User: What are the starting sequences?

Expert: The target, a Vibrio type II toxin-antitoxin system toxin of the RelE/ParE family: MGAEIVYTNTFVNNIDERIHHLSQWNESTDAIIERLDSLIARFEGVVSEHAFSCQLCNELSQLGIYTVRQYTYDDFRILYEVDEDTNTVYALLLLGTKQNIQKALVDYCLLNR

The binder, an antibody Fv, numbered sequentially along VH and along VL: VH: QVQLVQSGGGVVQPGRSLKLSCLASGYDITVYWMNWVKQRPGRGLEWIGRIFPDNGETHYNQDFKDRFTISRDKSKNTLYLQMNSLRPEDTAVYYCARLHRDELSDWGQGTLVTVSS VL: DIQMTQSPSTLSASVGDRVTITCKASENVGKFLSWYQQKPGKAPKLLIYGASSLQTGVPSRFSGSGSGTDFTLTISSLQPDDFATYYCGQLYDNVYTFGQGTKVEVK

Backbone model:
Amino acid sequence: MGAEIVYTNTFVNNIDERIHHLSQWNESTDAIIERLDSLIARFEGVVSEHAFSCQLCNELSQLGIYTVRQYTYDDFRILYEVDEDTNTVYALLLLGTKQNIQKALVDYCLLNR
Amino acid sequence: QVQLVQSGGGVVQPGRSLKLSCLASGYDITVYWMNWVKQRPGRGLEWIGRIFPDNGETHYNQDFKDRFTISRDKSKNTLYLQMNSLRPEDTAVYYCARLHRDELSDWGQGTLVTVSS
Amino acid sequence: DIQMTQSPSTLSASVGDRVTITCKASENVGKFLSWYQQKPGKAPKLLIYGASSLQTGVPSRFSGSGSGTDFTLTISSLQPDDFATYYCGQLYDNVYTFGQGTKVEVK
């Protein structure tokens, strides 16, 4: 039975932030949305049945956090956690692969109250 | 049931190339990290590298990156190891393995490669 | 890369003995350490994942413990089938690393 996938408010805000950021680099909004749609579809296809197939987030594991995994596609990455008791995947953050992850982590901690 | 069946080994002369195959059944390789592991006779396990077949992302042990290439054919559910410029120290059994929960949970039977003049 | 150091390199034991093998990681790896068993001429077999969880089909005499940098594999009562080489392994920063192995031999 496939896992339920829950997108946090922060993740949803990250989508808008990525669209605004990338549109400043001469990529059309339609093309960006298509890339994000493809990312989400691929992510869901993997983690709904194979939530533990993706690697741990390297930056967080170096800080001693071993509960957050990452899925990388098309210069994006999705940070997520798995709640095995409820068979639920929580999509926490959406980042560019070159984005400042320290800033994103601080923002996540401030919002995760 | 997950099974990994390997082929492509043999005896080759130094300087030649060889391509090993690992056929997966019981699951779709595209959604798991797939690995290659080397074991010289009487020695320990040495990780070569891995690929995520969905997006083609690879990671390598630096000792192997120059001469060994990991690839896949998604339509054949098959993992490959291309070994170039073979040397006598490449004589070993080569295993493919599936990564699940950050562990090498499923292993192929191993393929012997012998490099001798 | 993380270095994984196993102790001892070779261990002589008799059937019925309690056997303890240790693995030390050069950096904190949380609970993400695995133990593998390998018999001559065979592929390695996953025994323990997540430091302490038994893989399906592994006898309950095997147990794992530890977190962070120090990990232990224990065989509570060694059986004839347990004479083999044991490896710890873990994934860190996109690189998989094995310990050097511990051979468990007949005393």

User: Where is the site?

Expert: It spans the target's helical residues R42, V46, N58, S61 and Q62, strand residues R69 to Y73 and R77, and loop residues H50, F52, S53, Q55, L56, Y66 and E84. Every structure and binding outcome here is computed, not measured. Each design is compared with the template, the best one so far.

User: Does the binder attach better after VL F32L?

Expert: Yes, it is predicted to attach far better. The starting Fv has no reliable pose, whereas L32, in CDR-L1, settles against target L56 and Y66. A nonpolar side chain smaller than an aromatic ring probably suits this patch. This becomes the template.

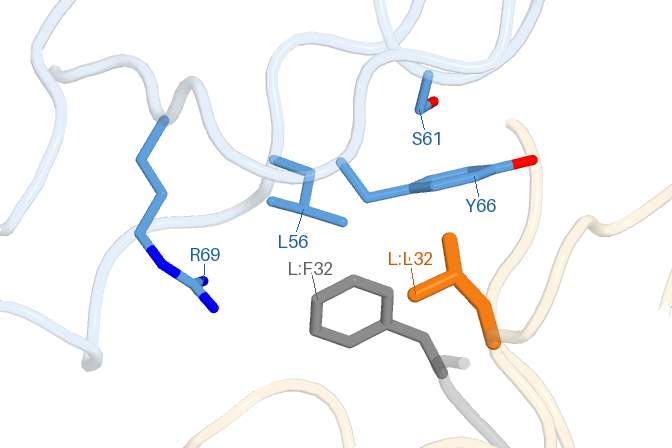
VL F32L beside target L56, S61, Y66 and R69, with the old side chain gray, the new orange and the target blue. Only one of the repeated predictions is pictured each time, with dashes for its possible hydrogen bonds; the discussion ignores those that don't recur across predictions.

User: Is VH F52Y with VL V29I an upgrade or a downgrade?

Expert: A predicted downgrade. VH F52, in CDR-H2, grazes target S53 and Y71, while tyrosine only brushes V46. VL V29 loses its faint touch on target Y66 as isoleucine. Both swaps add bulk without adding packing, and either could be responsible.

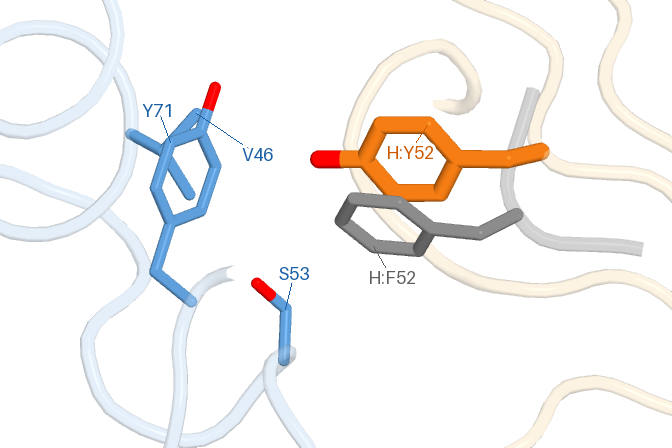
VH F52Y with target V46, S53 and Y71.

User: Does VH F52I compromise binding?

Expert: Yes, severely, in the prediction. The light contacts with target S53 and Y71 give way to an uncertain pose. Isoleucine is also nonpolar, so the flat ring may matter more than its sparse contacts suggest.

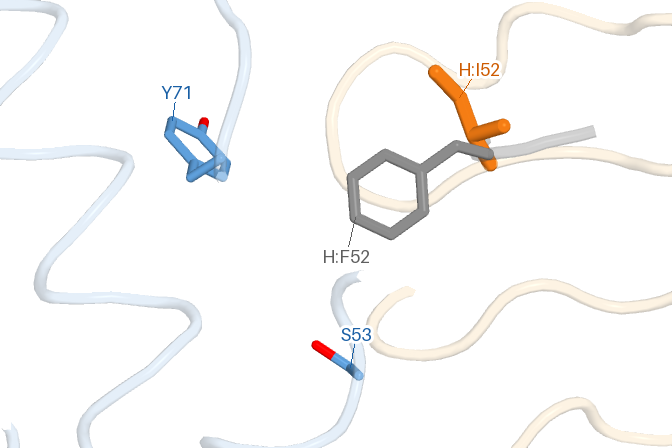
VH F52I with target S53 and Y71.

User: Up, down or flat: binding after VH V31A and Y32T?

Expert: Far down, as modelled, with no dependable pose. In the template's CDR-H1, V31 rests on target V46 and H50, its backbone hydrogen-bonding to S53, while Y32 lies against H50 and S53 and bonds to H50. Shortening both probably strips away that packing.

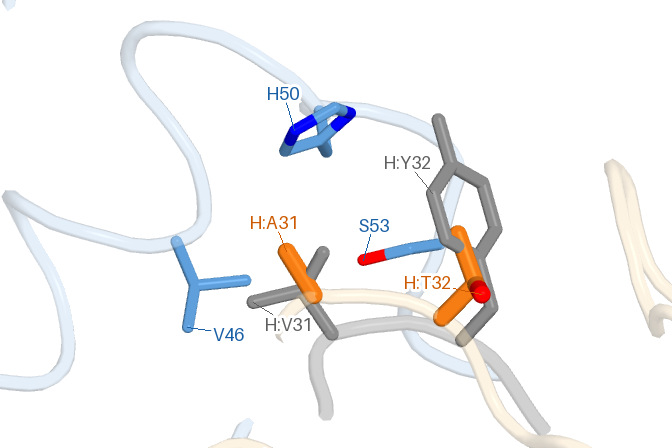
VH V31A and Y32T with target V46, H50 and S53.

User: Does the design with VL D93G and N94Y retain less affinity?

Expert: No, it is predicted to hold more. In CDR-L3, D93 only skims target N58 and Q62, while N94 hydrogen-bonds to Q55 and N58. Now the G93 backbone bonds to those partners and Y94 packs on target T72. Glycine may let the loop approach more closely, though neither swap is tested alone. VH N55 gains a bond to target Y71, while VH R101 loses its salt bridge to target E84. Both swaps enter the template.

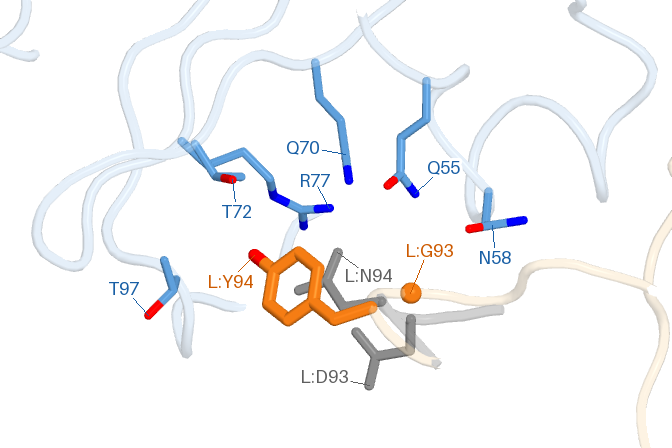
VL D93G and N94Y near target Q55, N58 and T72, with the old binder laid onto the new pose.

User: Is binding impaired by VL G30S?

Expert: Yes, heavily impaired in the model. G30, in CDR-L1, sits lightly by target S61 and Y66. Serine packs on Y66, but VH F52 loses target V46, and VH N55 loses target Y71 and Y73. Replacing glycine may alter the loop and shift the whole Fv.

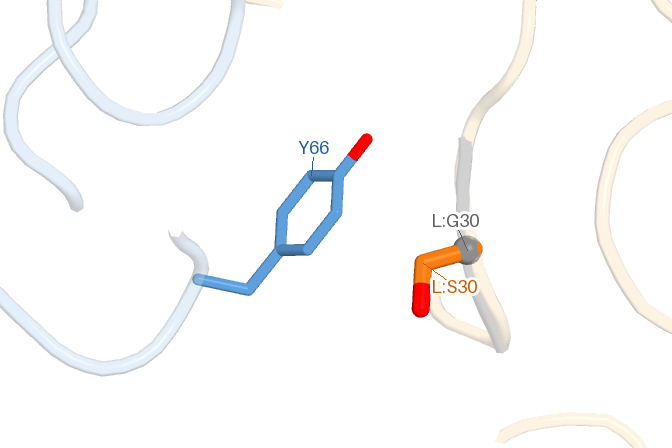
VL G30S by target Y66, with the old binder laid onto the new pose.

User: Does the binder attach better with VL L32V and Y92F?

Expert: No, it is expected to attach less well. Leucine reaches target L56, S61 and Y66, but the shorter valine reaches only L56. In CDR-L3, F92 keeps tyrosine's packing on target N58 and Q62 but lacks the hydroxyl to bond with Q62. Either loss could explain it.

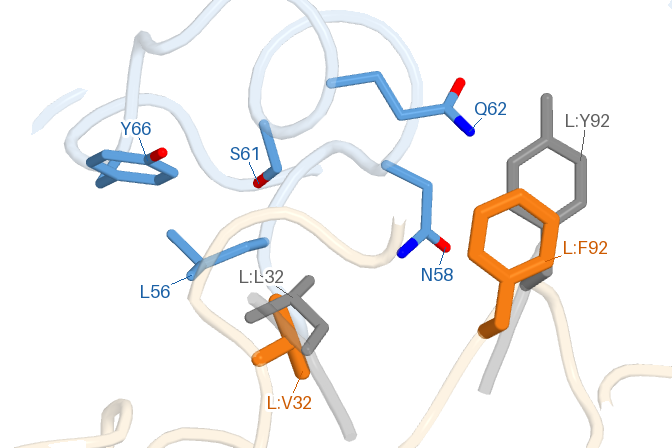
VL L32V and Y92F with target L56, N58, S61, Q62 and Y66.

User: Is VL L32Q an upgrade or a downgrade?

Expert: A computed downgrade. Glutamine keeps target L56 and S61 and adds hydrogen bonds to N58 and S61. However, it gives up target Y66, and so does the backbone of VL K31. Nonpolar packing seems worth more here than new polar bonds.

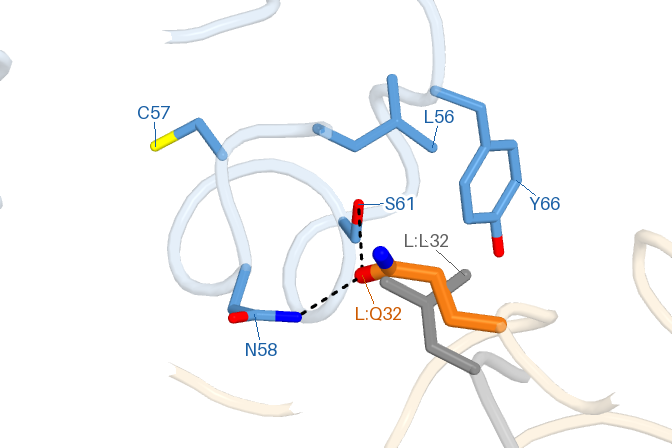
VL L32Q with target L56, N58, S61 and Y66.

User: Do VH Y32E and F52M compromise binding?

Expert: Yes, the predicted loss is large, and the pose becomes unreliable. In the template, Y32 lies against target S53, and VH F52 against target V46 and Y71. A charged group and a flexible chain may be poor substitutes for rings, though their effects cannot be separated.

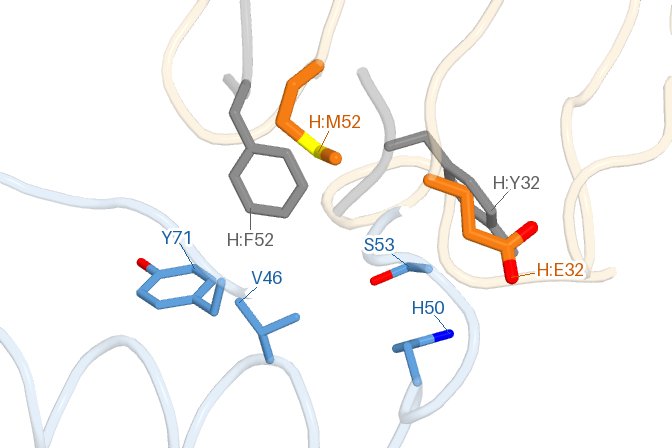
VH Y32E and F52M with target V46, H50, S53 and Y71.

User: Up, down or flat after VH N55H and VL L91F?

Expert: Predicted binding is about flat. In CDR-H2, histidine keeps asparagine's packing on target R42 and Y73 and its bond to the T72 backbone, trading the Y71 hydrogen bond for packing. In CDR-L3, F91, like leucine, leans on target Q55 and bonds to N58 through its backbone. These similar contacts fit the similar result, and the template stays.

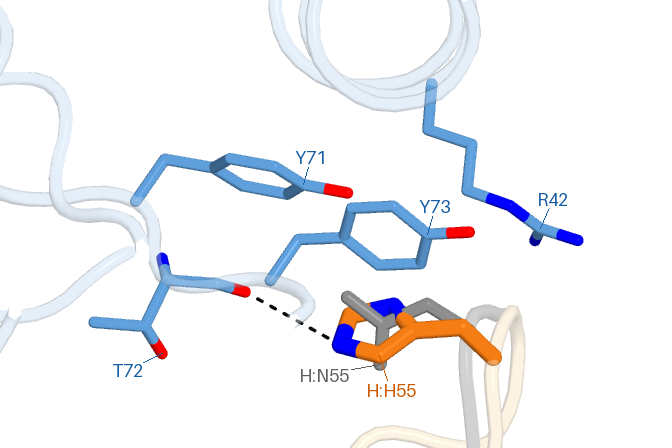
VH N55H with target R42, Y71, T72 and Y73.

User: Does the design with VL G30M and L91H retain less affinity?

Expert: Yes, far less by prediction, and no convincing pose emerges. Methionine adds bulk where glycine sits near target S61 and Y66, and histidine puts a polar ring where leucine meets target Q55. Changing G30 alone is already costly, so H91 need not be the cause.

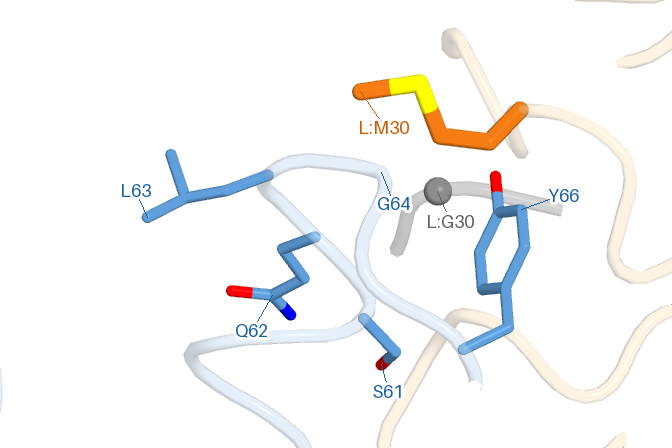
VL G30M with target S61, Q62 and Y66.

User: Is binding impaired by VH N55Q and S105D?

Expert: No, it is enhanced in the model. VH Q55 keeps target Y73 and the T72 backbone bond but lets go of R42 and Y71. Position 105, in CDR-H3, has no stable target contact before or after. Nearby, VH H100 packs on target F52, while VH R101 bonds backbone to backbone with it and regains the E84 salt bridge. The gain may come from this CDR-H3 seating, though which swap causes it is unclear. The template takes both.

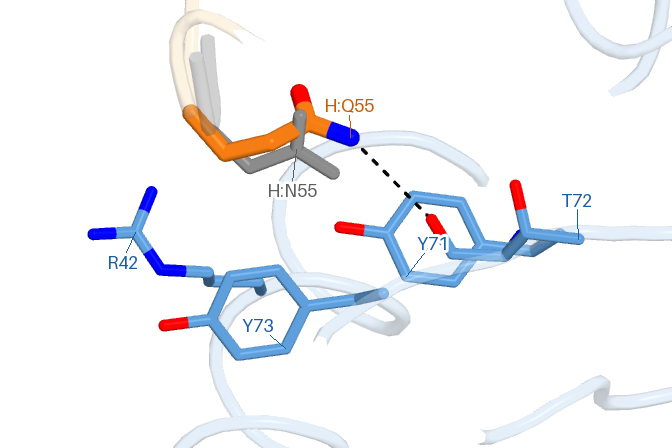
VH N55Q with target R42, Y71, T72 and Y73.

User: Does the binder attach better after VH Y32L and VL L91I?

Expert: No, predicted attachment is much weaker, with no trustworthy pose. The swaps remove the ring lying on target S53 and move a side-chain branch next to the backbone that bonds to target N58. Either could unseat its loop.

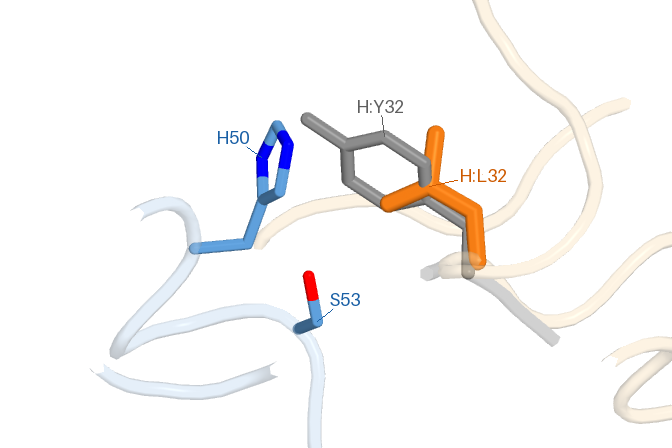
VH Y32L with target H50 and S53.

User: Is VH F52G with VL G30Y an upgrade or a downgrade?

Expert: A modelled downgrade. Glycine gives up the ring's packing on target V46, while VL Y30 meets target Q62 instead of S61 and Y66. VH Q55 and E57 lose their bonds to target T72, and VH D54 picks up R42 and Y71. The contacts do not explain why such drastic swaps cost less than VH F52I or VL G30S.

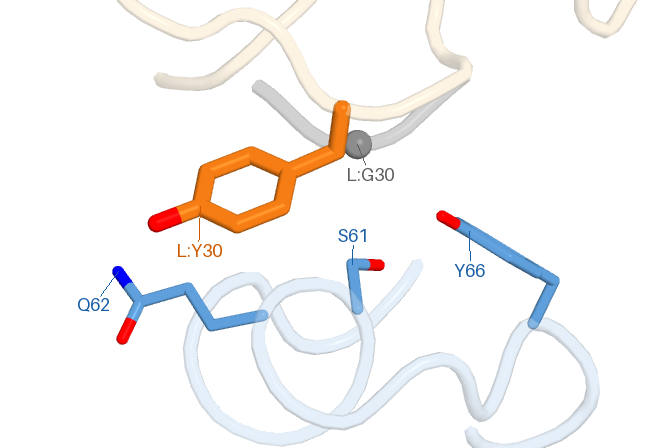
VL G30Y with target S61, Q62 and Y66.

User: Do VL L32Y and L91I compromise binding?

Expert: Yes, greatly, as computed, leaving the pose unresolved. Tyrosine returns a ring to the spot where leucine fits among target L56, S61 and Y66, which may crowd it. But isoleucine also replaces the leucine on target Q55, so the blame is uncertain.

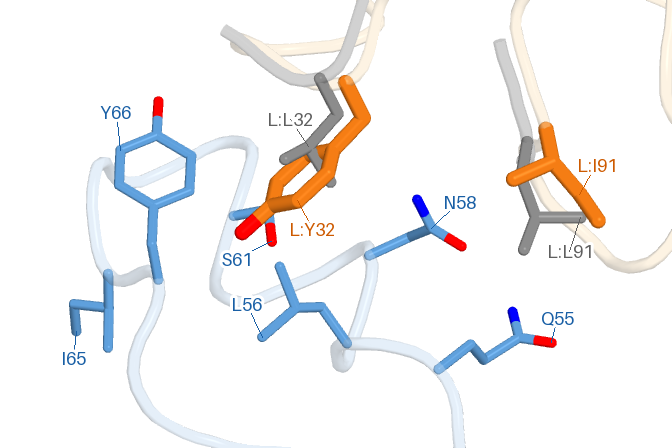
VL L32Y and L91I near target Q55, L56, S61 and Y66, with the variant laid onto the template's pose.

User: Up, down or flat after VL G30P and L91P?

Expert: Down, in the prediction. P30 packs on target L56 and Y66, more than glycine's light touch, but P91 loses both target Q55 and the backbone bond to N58. Proline lacks a backbone NH and restricts loop shape, so either swap may distort the fit.

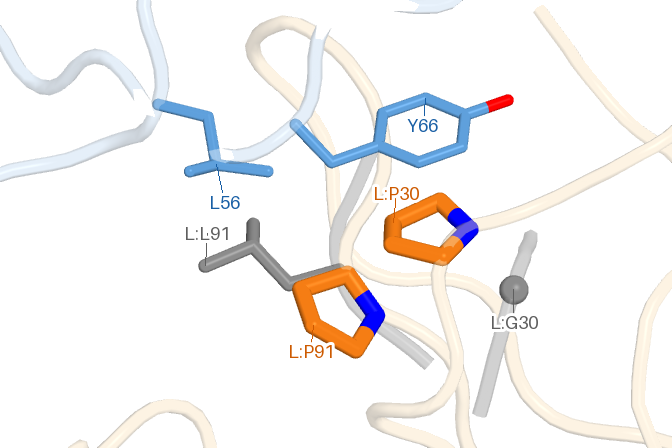
VL G30P and L91P near target L56 and Y66, with the old binder laid onto the new pose.

User: Does the design with VH Q55H and E103I retain less affinity?

Expert: No, it is expected to hold more. Histidine keeps target Y73 and the T72 backbone bond and adds packing on R42, while VH F52 regains target Y71. Neither glutamate nor isoleucine at 103, in CDR-H3, touches the target consistently. The ring may help, but histidine brings no net gain in the earlier pairing with VL L91F, so E103I may contribute indirectly. Both swaps join the template.

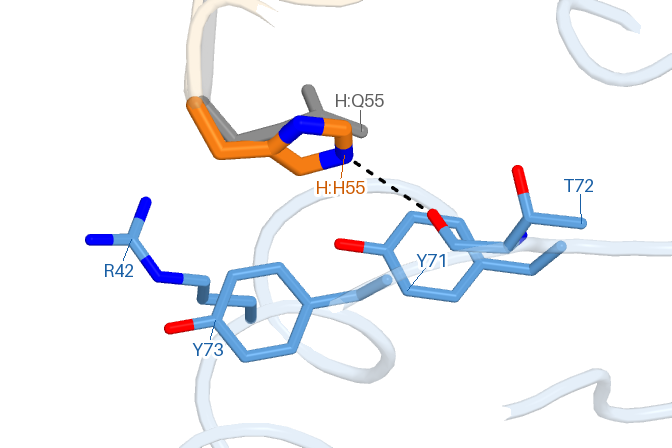
VH Q55H with target R42, Y71, T72 and Y73.

User: Which design is best overall?

Expert: That one, with a confidently modelled interface and far better predicted binding than the start. It carries VL F32L, D93G and N94Y, and VH N55H, E103I and S105D.

Its sequence: VH: QVQLVQSGGGVVQPGRSLKLSCLASGYDITVYWMNWVKQRPGRGLEWIGRIFPDHGETHYNQDFKDRFTISRDKSKNTLYLQMNSLRPEDTAVYYCARLHRDILDDWGQGTLVTVSS VL: DIQMTQSPSTLSASVGDRVTITCKASENVGKLLSWYQQKPGKAPKLLIYGASSLQTGVPSRFSGSGSGTDFTLTISSLQPDDFATYYCGQLYGYVYTFGQGTKVEVK

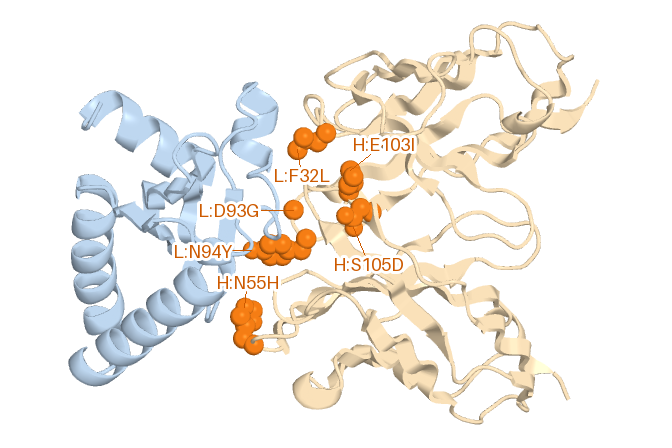
The whole final complex, target pale blue and binder pale orange, with side chains that differ from the start as orange spheres.

User: What does this target want from a binder?

Expert: In VL, the predictions favor leucine at 32 against target L56, S61 and Y66, with glycine at 30. They favor nonpolar leucine, or perhaps phenylalanine, at 91 on target Q55, tyrosine at 92 for target Q62, and G93 paired with Y94, which ends up bonding to target R77.

In VH, they favor V31 and Y32 by target H50 and S53, phenylalanine at 52 on target V46 and Y71, and a polar residue at 55 that bonds to the target's T72 backbone. H100 and R101 pack on target F52. VH D54, R101 and D102 form salt bridges with target R42, E84 and R69 respectively, though no swap tests them.

The predictions argue against replacing VL G30 or VH F52, or putting phenylalanine or glutamine at VL 32. Swapping VH Y32 or using isoleucine at VL 91 also looks risky, on evidence from paired swaps only.